The target was Holliday junction resolvase RusA, a prophage-encoded endonuclease from Paracoccaceae.

Target sequence: MIVARIILPWPPSNLSPNGSQKGLRGKRASARAYKATCAAIMREKGRAVQKLPAGAVVERVTLTYCPPPRVRLNGYDFDNMGKRMKQGLDALAEAIGVDDGEWLELLQKRGERCRDGAVIVEIEVGE

Starting minibinder: MSSKEVREAYEALMEQVDELAKENGNFPADEVKAEIDKLLKDDGPYEGLLKASSLINRSAFDPEEAEEEEEEQ

The predicted pose of the binder on its target:
């Protein structure tokens, strides 16, 4: 059963694991900002992500990557995007109260391009 | 009625802008900060934070779109 669908911003490019050590303070600031922004979005009224009941099993988290204009779909891969999303997934794990190490499946998909870019997160919980 | 999370996200975005500006002299930090304030005022905390995050990304990380992406083939 899908219990949440959240639209998160496209993650900062400098969170890519392929980057150099140059700009480490900028990278740390980007990571902090992305996590805080995702956490705030998850707390927004009307879209709030709730802590799951004790014993709930997260069967699947699906990330659908909807790139902004001029980002080529072949110019990024799922490994890089998954790592760029780490702070967003950390915020999600905290919001639902289930560590990402306990999620049974993580599915990555390519979605339709949109003006600002987005990552759509869907959470599926067992009965 | 600002939530703690919205205030923390705002402060973190402003710090991100400051740190990126130290790394890139061409980054228009003052203009980006002003637009973030406008986005949060006009579009509210949810849509405003989404758009603010995207604005920083466009301003800092995709400069090649304006120069090198004219070749569509």
């Amino acid at each position: 059963m899908i219990v949440a669908r959240i639209i998160l911003p496209w993650p900062p490019s400098n969170l890519s694991p392929n980057g150099s050590q140059k700009g480490l303070r900028g990278k740390r600031a980007s990571a902090r900002a992305y996590k805080a922004t995702c956490a705030a979005i998850m707390r927004e009224k009307g879209r709030a992500v709730q802590k799951l009941p004790a014993g709930a099993v997260v069967e699947r988290v699906t990330l659908t990557y909807c790139p902004p204009p001029r980002v080529r779909l072949n110019g990024y891969d799922f490994d890089n995007m998954g790592k760029r999303m780490k702070q967003g997934l950390d915020a999600l794990a905290e919001a639902i109260g289930v560590d990402d190490g306990e999620w049974l499946e993580l599915l990555q998909k390519r979605g339709e391009r949109c003006r600002d870019g987005a990552v759509i997160v869907e959470i599926e919980v067992g009965e | 009625m600002s939530s703690k999370e919205v205030r923390e996200a705002y402060e973190a975005l402003m710090e991100q802008v400051d740190e990126l500006a130290k790394e890139n002299g061409n980054f228009p930090a003052d203009e980006v900060k002003a637009e973030i304030d406008k986005l949060l005022k006009d579009d509210g905390p949810y849509e405003g934070l989404l758009k603010a995050s995207s604005l920083i990304n466009r301003s800092a990380f995709d400069p090649e779109e304006a120069e090198e992406e004219e070749e569509e083939q």

Nothing was measured in a lab: the structures were computed, and every effect was judged from those predictions.

The first mutant was L49→K/E65→L. Binder L49 had grazed target T37 and A40, and E65 had rested against target R70. Relative to the starting design, the pair was predicted to be deleterious. K49 met target A40 and I41 and formed a salt bridge with E44, while L65 moved to P68 and D116. Putting a charge beside a nonpolar patch may have cost more than the bridge returned.

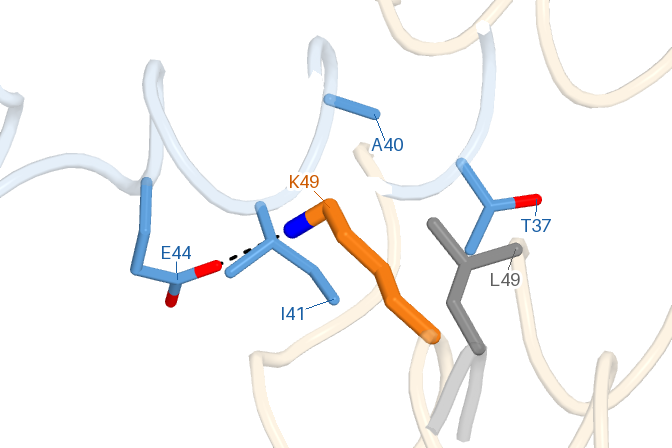
L49→K near target T37, A40, I41 and E44, with the old side chain gray, the new one orange and target residues blue. Only one of the repeated predictions is pictured each time, with dashes for its possible hydrogen bonds; the discussion ignores those that don't recur across predictions.

Q16→N/E19→K changed helix 1, where Q16 had touched target A29, S30 and A33, hydrogen bonding to S30, and E19 had touched R25 and A29. This was a far poorer predicted binder. N16 kept the glutamine's partners, but K19 lost target R25, possibly through repulsion between positive charges.

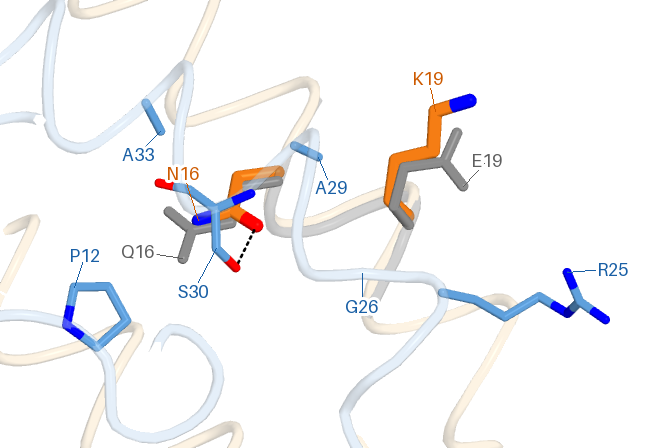
Q16→N/E19→K with target R25, A29, S30 and A33.

In A12→V/L13→D/F61→I/E69→V, binder A12 had sat against target R32 and A33, L13 near A33 and T37, F61 on P12, S13 and N14, and E69 on R70. The set was predicted to be severely damaging. No reliable complex emerged, so contacts could not explain it, although aspartate in place of a leucine could have destabilized helix 1.

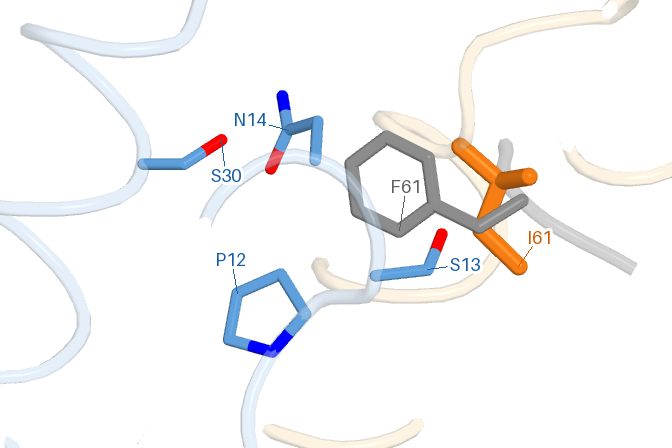
F61→I with target P12, S13, N14 and S30.

E19→Q/E65→W replaced the glutamates facing target R25 and A29, and target R70, respectively. It was predicted to be neutral. Q19 kept both partners and W65 shifted to target P68 and D116, suggesting that neither position required a negative charge.

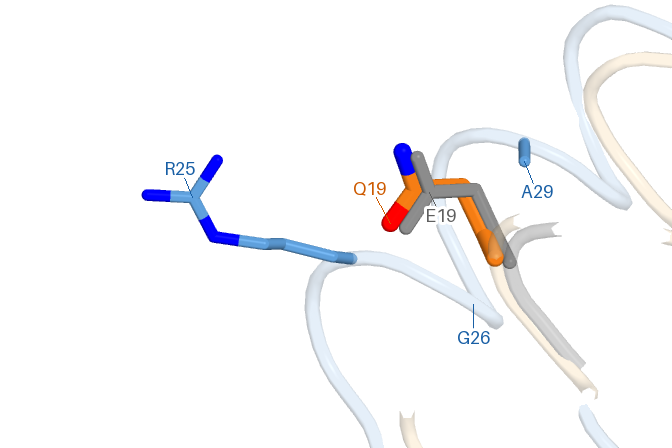
E19→Q with target R25, G26 and A29.

A12→F/L20→Q/F61→Y/E65→Q again altered the contacts with target R32 and A33 (from A12), P12 to N14 (from F61) and R70 (from E65). L20 had lightly touched target N14, G26 and S30. The predicted effect was strongly deleterious. F12 added target A36, but Y61 only brushed R70 and Q65 disengaged. A ring may have been too bulky at position 12, though that mutation was not isolated.

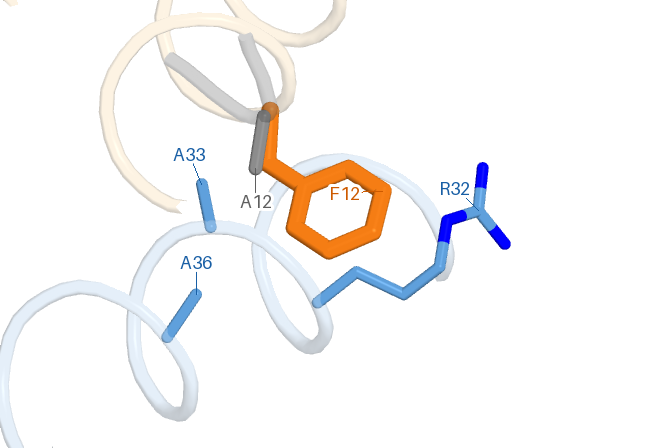
A12→F with target R32, A33 and A36.

S53→Q/S54→A changed helix 3, where S53 had touched target P9 and S54 had hydrogen bonded to the backbone of target D116. The mutant was a better predicted binder and became the current lead. Q53 reached both target P9 and P12, and A54 stayed against D116 without the hydrogen bond. Binder E65 gained a salt bridge with target R84, while F61 left P12 to N14. Glutamine's reach and alanine's preference for helices may both have helped.

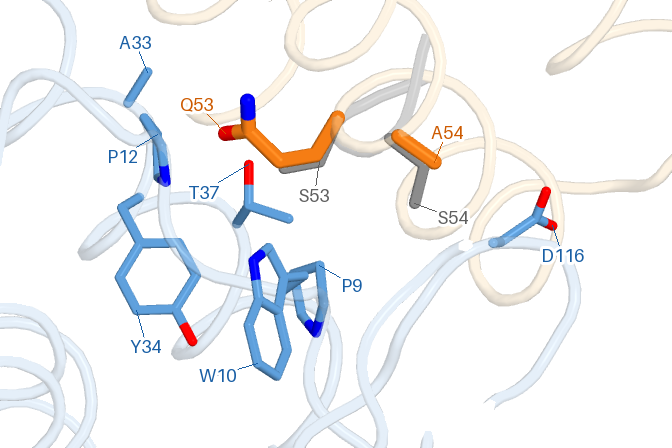
S53→Q/S54→A with target P9, P12 and D116.

On that lead, E15→Q/L50→W altered a salt bridge with target R32 and a leucine lying against target I7, L8, P9 and I41. The combination was predicted to be tolerated, with no gain. Q15 hydrogen bonded to R32, while W50 bonded to the I7 backbone and extended to D116 and A118. The site evidently had room for a ring, though any benefit could have been offset by the lost bridge.

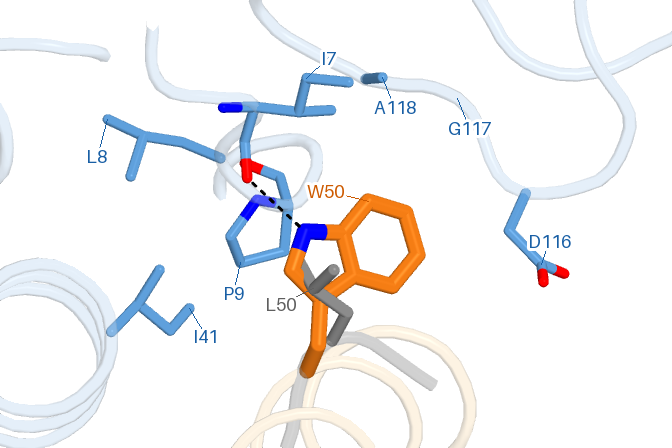
L50→W with target I7, L8, P9, I41, D116 and A118.

R58→H/E69→S removed an arginine that bridged to target D116 and a glutamate that by now had no regular partner. Predicted binding was essentially unchanged. H58 hydrogen bonded to target R70 and S69 stayed free, so the D116 bridge appeared replaceable.

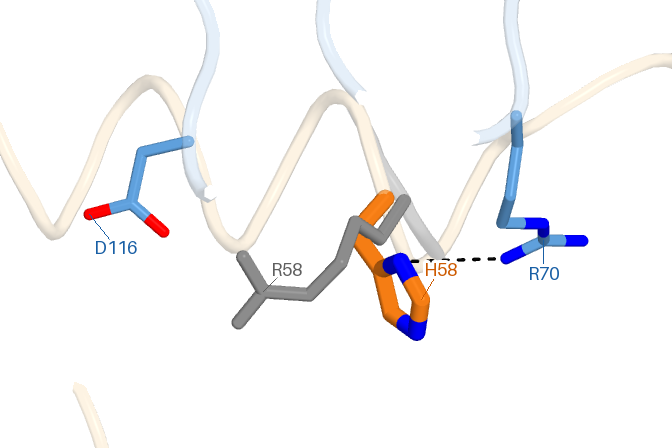
R58→H with target R70 and D116.

Before E64→Y/E65→R, binder E64 had skimmed target N18, and E65 had touched S13 and V71 and bridged to R84. The mutations were predicted to be neutral. Neither new residue held a contact, while binder F61 returned to target P12 to N14, perhaps compensating.

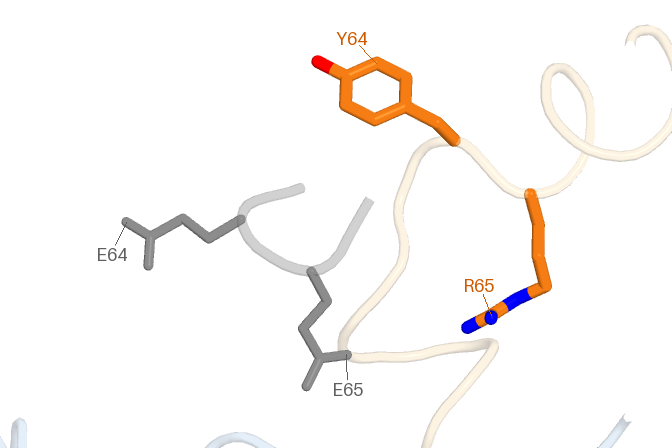
E64→Y/E65→R, with the old binder overlaid on the new pose.

E64→F/A66→W placed aromatics where the binder had only brushed target N18 and R70, respectively. The result was neither a better nor a poorer predicted binder. Position 64 made a backbone hydrogen bond to target R70 and W66 remained marginal, so the rings seemed to find little to cover.

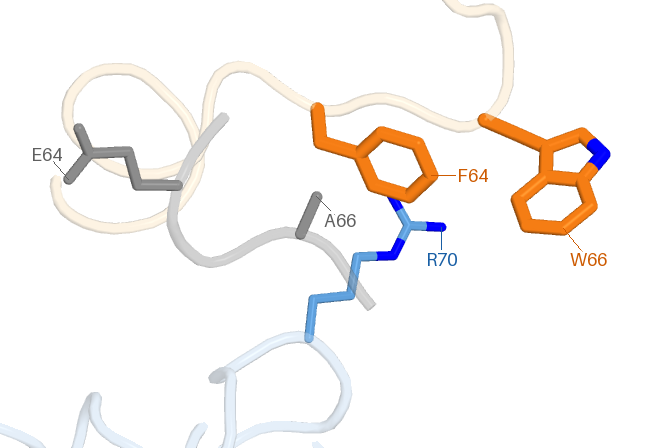
E64→F/A66→W near target R70, with the old binder overlaid on the new pose.

N57→Q/E69→A lengthened an asparagine that hydrogen bonded to the backbone of target W10 and trimmed the unengaged E69. This was predicted to be damaging. Q57 kept the bond and touched target P12, but binder Q53 lost P12 and E65 lost its bridge to R84. A69 stayed free, so the longer amide crowding Q53 was a plausible cause.

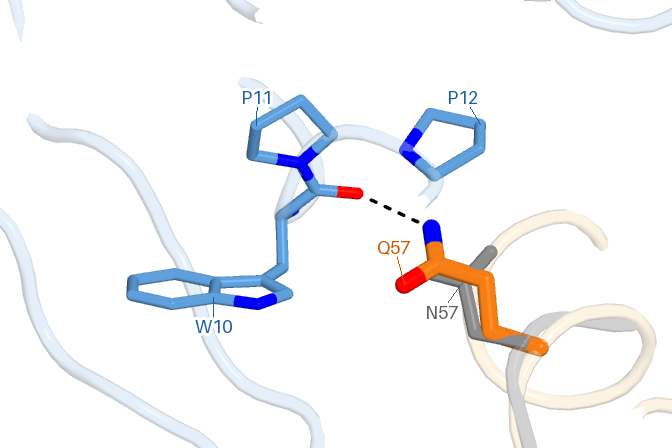
N57→Q with target W10, P11 and P12.

For E5→I/P45→V/L50→V/E67→P, binder E5 had touched target A40 and bridged to R43, P45 had grazed E44, L50 had covered I7 to P9 and I41, and E67 had touched R70. A poorer predicted binder resulted. I5 kept its neighbors without the bridge, V45 lost contact, P67 only skimmed target R72, and V50 retained just I41. Valine was probably too short for that patch, and proline may have disrupted helix 3.

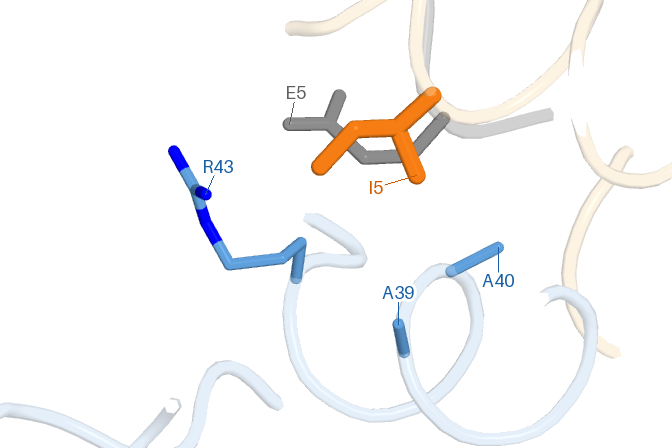
E5→I with target A39, A40 and R43.

E15→D/Q16→D/L20→A/Y46→D involved the E15 bridge to target R32, the Q16 bond to S30, light L20 contacts with N14 and S30, and Y46 against I41 and E44. It was predicted to be highly deleterious, and no dependable pose was found. Aspartate suits helices poorly and could have repelled target E44 from position 46, but no contacts were available to confirm this.

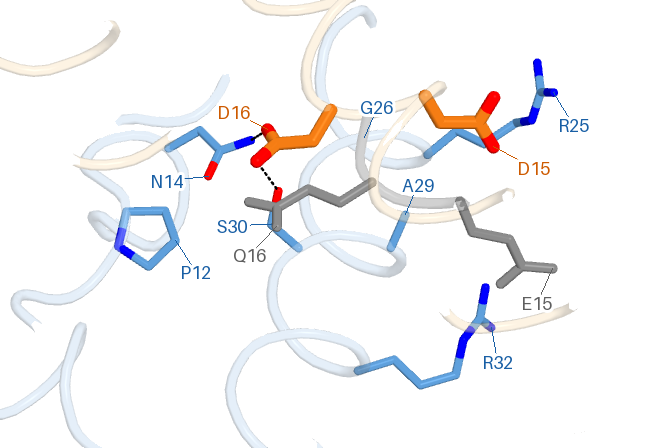
E15→D/Q16→D with target A29, S30 and R32.

E64→I/E68→D exchanged glutamates that had only just reached target N18 and R72. Both were predicted to be tolerated together, leaving the current lead in place. Neither replacement engaged the target, consistent with a peripheral role for this stretch.

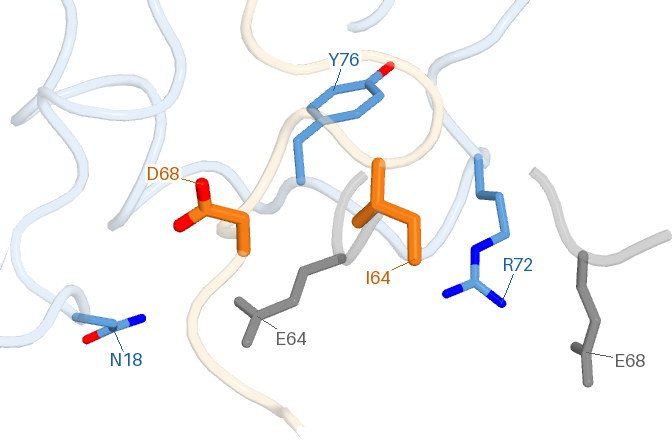
E64→I/E68→D with target N18, R72 and Y76.

G25→P/L50→F paired a loop glycine that made no lasting contact with the leucine on target I7, L8, P9 and I41. The mutant was predicted to be advantageous and was carried forward. F50 kept those partners and added target A118, while binder Y46 shifted from I41 to A40. Phenylalanine likely filled the nonpolar patch more completely, though P25, still off the interface, may have contributed by stiffening its loop.

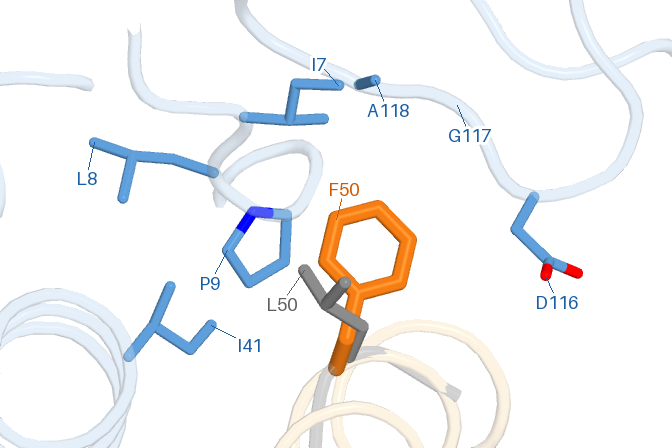
L50→F with target I7, L8, P9, I41 and A118.

M1→F/V6→A/Q16→F/F61→E followed. M1 had grazed target R43 and K45, and V6 had grazed A40; Q16 had bonded to S30, and F61 now leaned on R70. This was a much poorer predicted binder than the current lead. F1 lost contact, A6 remained marginal and E61 bridged to target R70. F16 kept its neighbors but could not hydrogen bond to S30, a possible contributor.

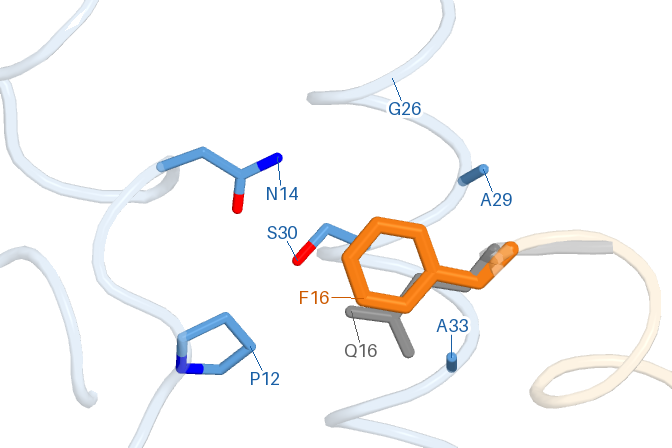
Q16→F with target A29, S30 and A33.

In A9→D/Q16→S/F50→V/F61→Q, A9 had touched target A36, Q16 had spanned A29, S30 and A33, F50 had covered the patch around P9 and I41, and F61 had touched R70. Prediction marked it as very damaging. The binder shifted, and D9 bridged to target R43 in place of E5. S16 kept only A33, V50 hardly reached the patch and Q61 disengaged. Shrinking residues on both contacting helices probably loosened the fit.

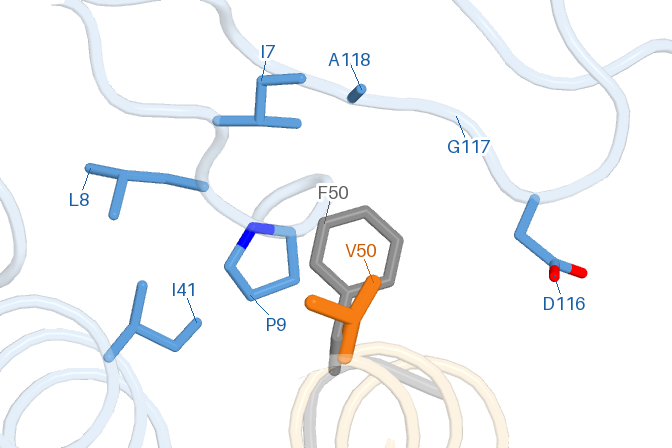
F50→V with target I7, L8, P9, I41 and A118.

E69→A/E72→N changed the acidic tail, where E69 now bridged to target R72 and binder E72 had no consistent partner. The predicted effect was neutral. A69 merely brushed target R70 and N72 brushed G75, so that bridge seemed dispensable.

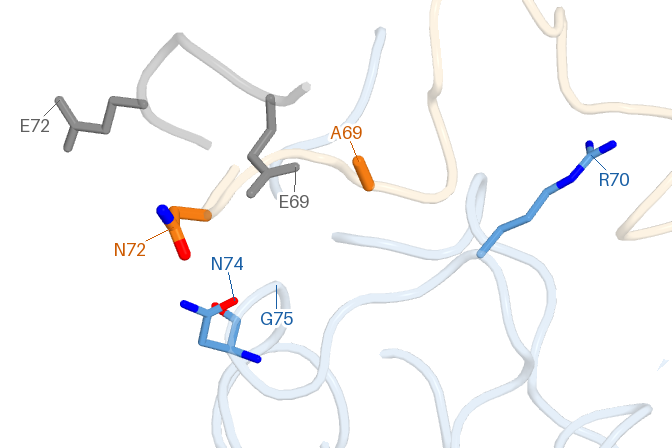
E69→A/E72→N near target R70, N74 and G75, with the old binder overlaid on the new pose.

In E19→W/D43→Y/A60→M/P63→A, only E19 had held steady contacts, with target R25 and A29. The set was predicted to be beneficial and became the current lead. W19 kept both partners, M60 reached target P12 and N14, and binder K51 gained a salt bridge with D116; Y43 and A63 stayed clear. Tryptophan against arginine, methionine against proline and removal of a proline from helix 3 were all plausible, but inseparable, sources of the gain.

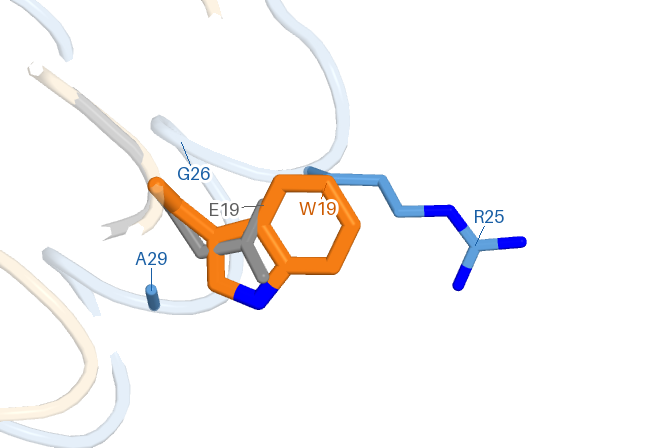
E19→W with target R25, G26 and A29.

That mutant was the best overall, a far better predicted binder than the start, with a confidently modelled interface. It carried E19→W/G25→P/D43→Y/L50→F/S53→Q/S54→A/A60→M/P63→A.

Final sequence: MSSKEVREAYEALMEQVDWLAKENPNFPADEVKAEIDKLLKDYGPYEGLFKAQALINRSMFDAEEAEEEEEEQ

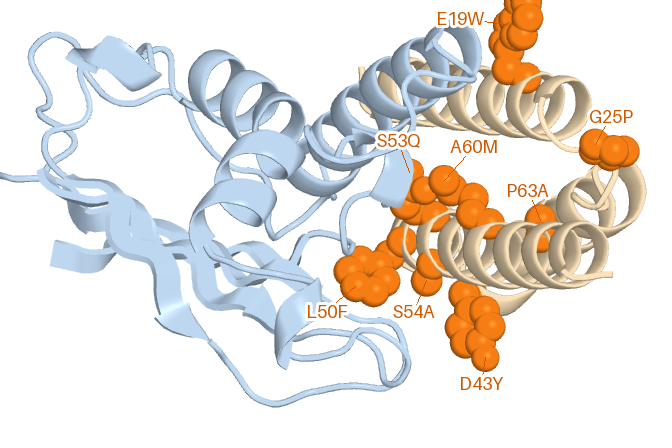
The final complex, with the target pale blue, the binder pale orange and side chains that differ from the start as orange spheres.

The predictions favored a binder that gripped RusA with helices 1 and 3, although grouped mutations left individual contributions uncertain. On helix 1, they favored small alanines at 9 and 12 against target R32, A33 and A36, glutamine at 16 against S30, and tryptophan at 19 beside R25, with E5 and E15 near target R43 and R32. On helix 3, they favored Y46 beside target A40 and E44, and phenylalanine at 50 over I7 to P9, I41 and A118. Q53, N57 and M60 lined the target's P9 to N14 stretch, with the short amide at 57 bonding to the W10 backbone, while A54 and the basic K51 and R58 faced D116.

Mutants fared worse in the predictions whenever they enlarged A12, replaced Q16 or F61, lengthened N57, put lysine at 19 or 49, or shrank position 50 to valine. Changes confined to position 64 and beyond made little difference, and a new salt bridge was no guarantee of better predicted binding.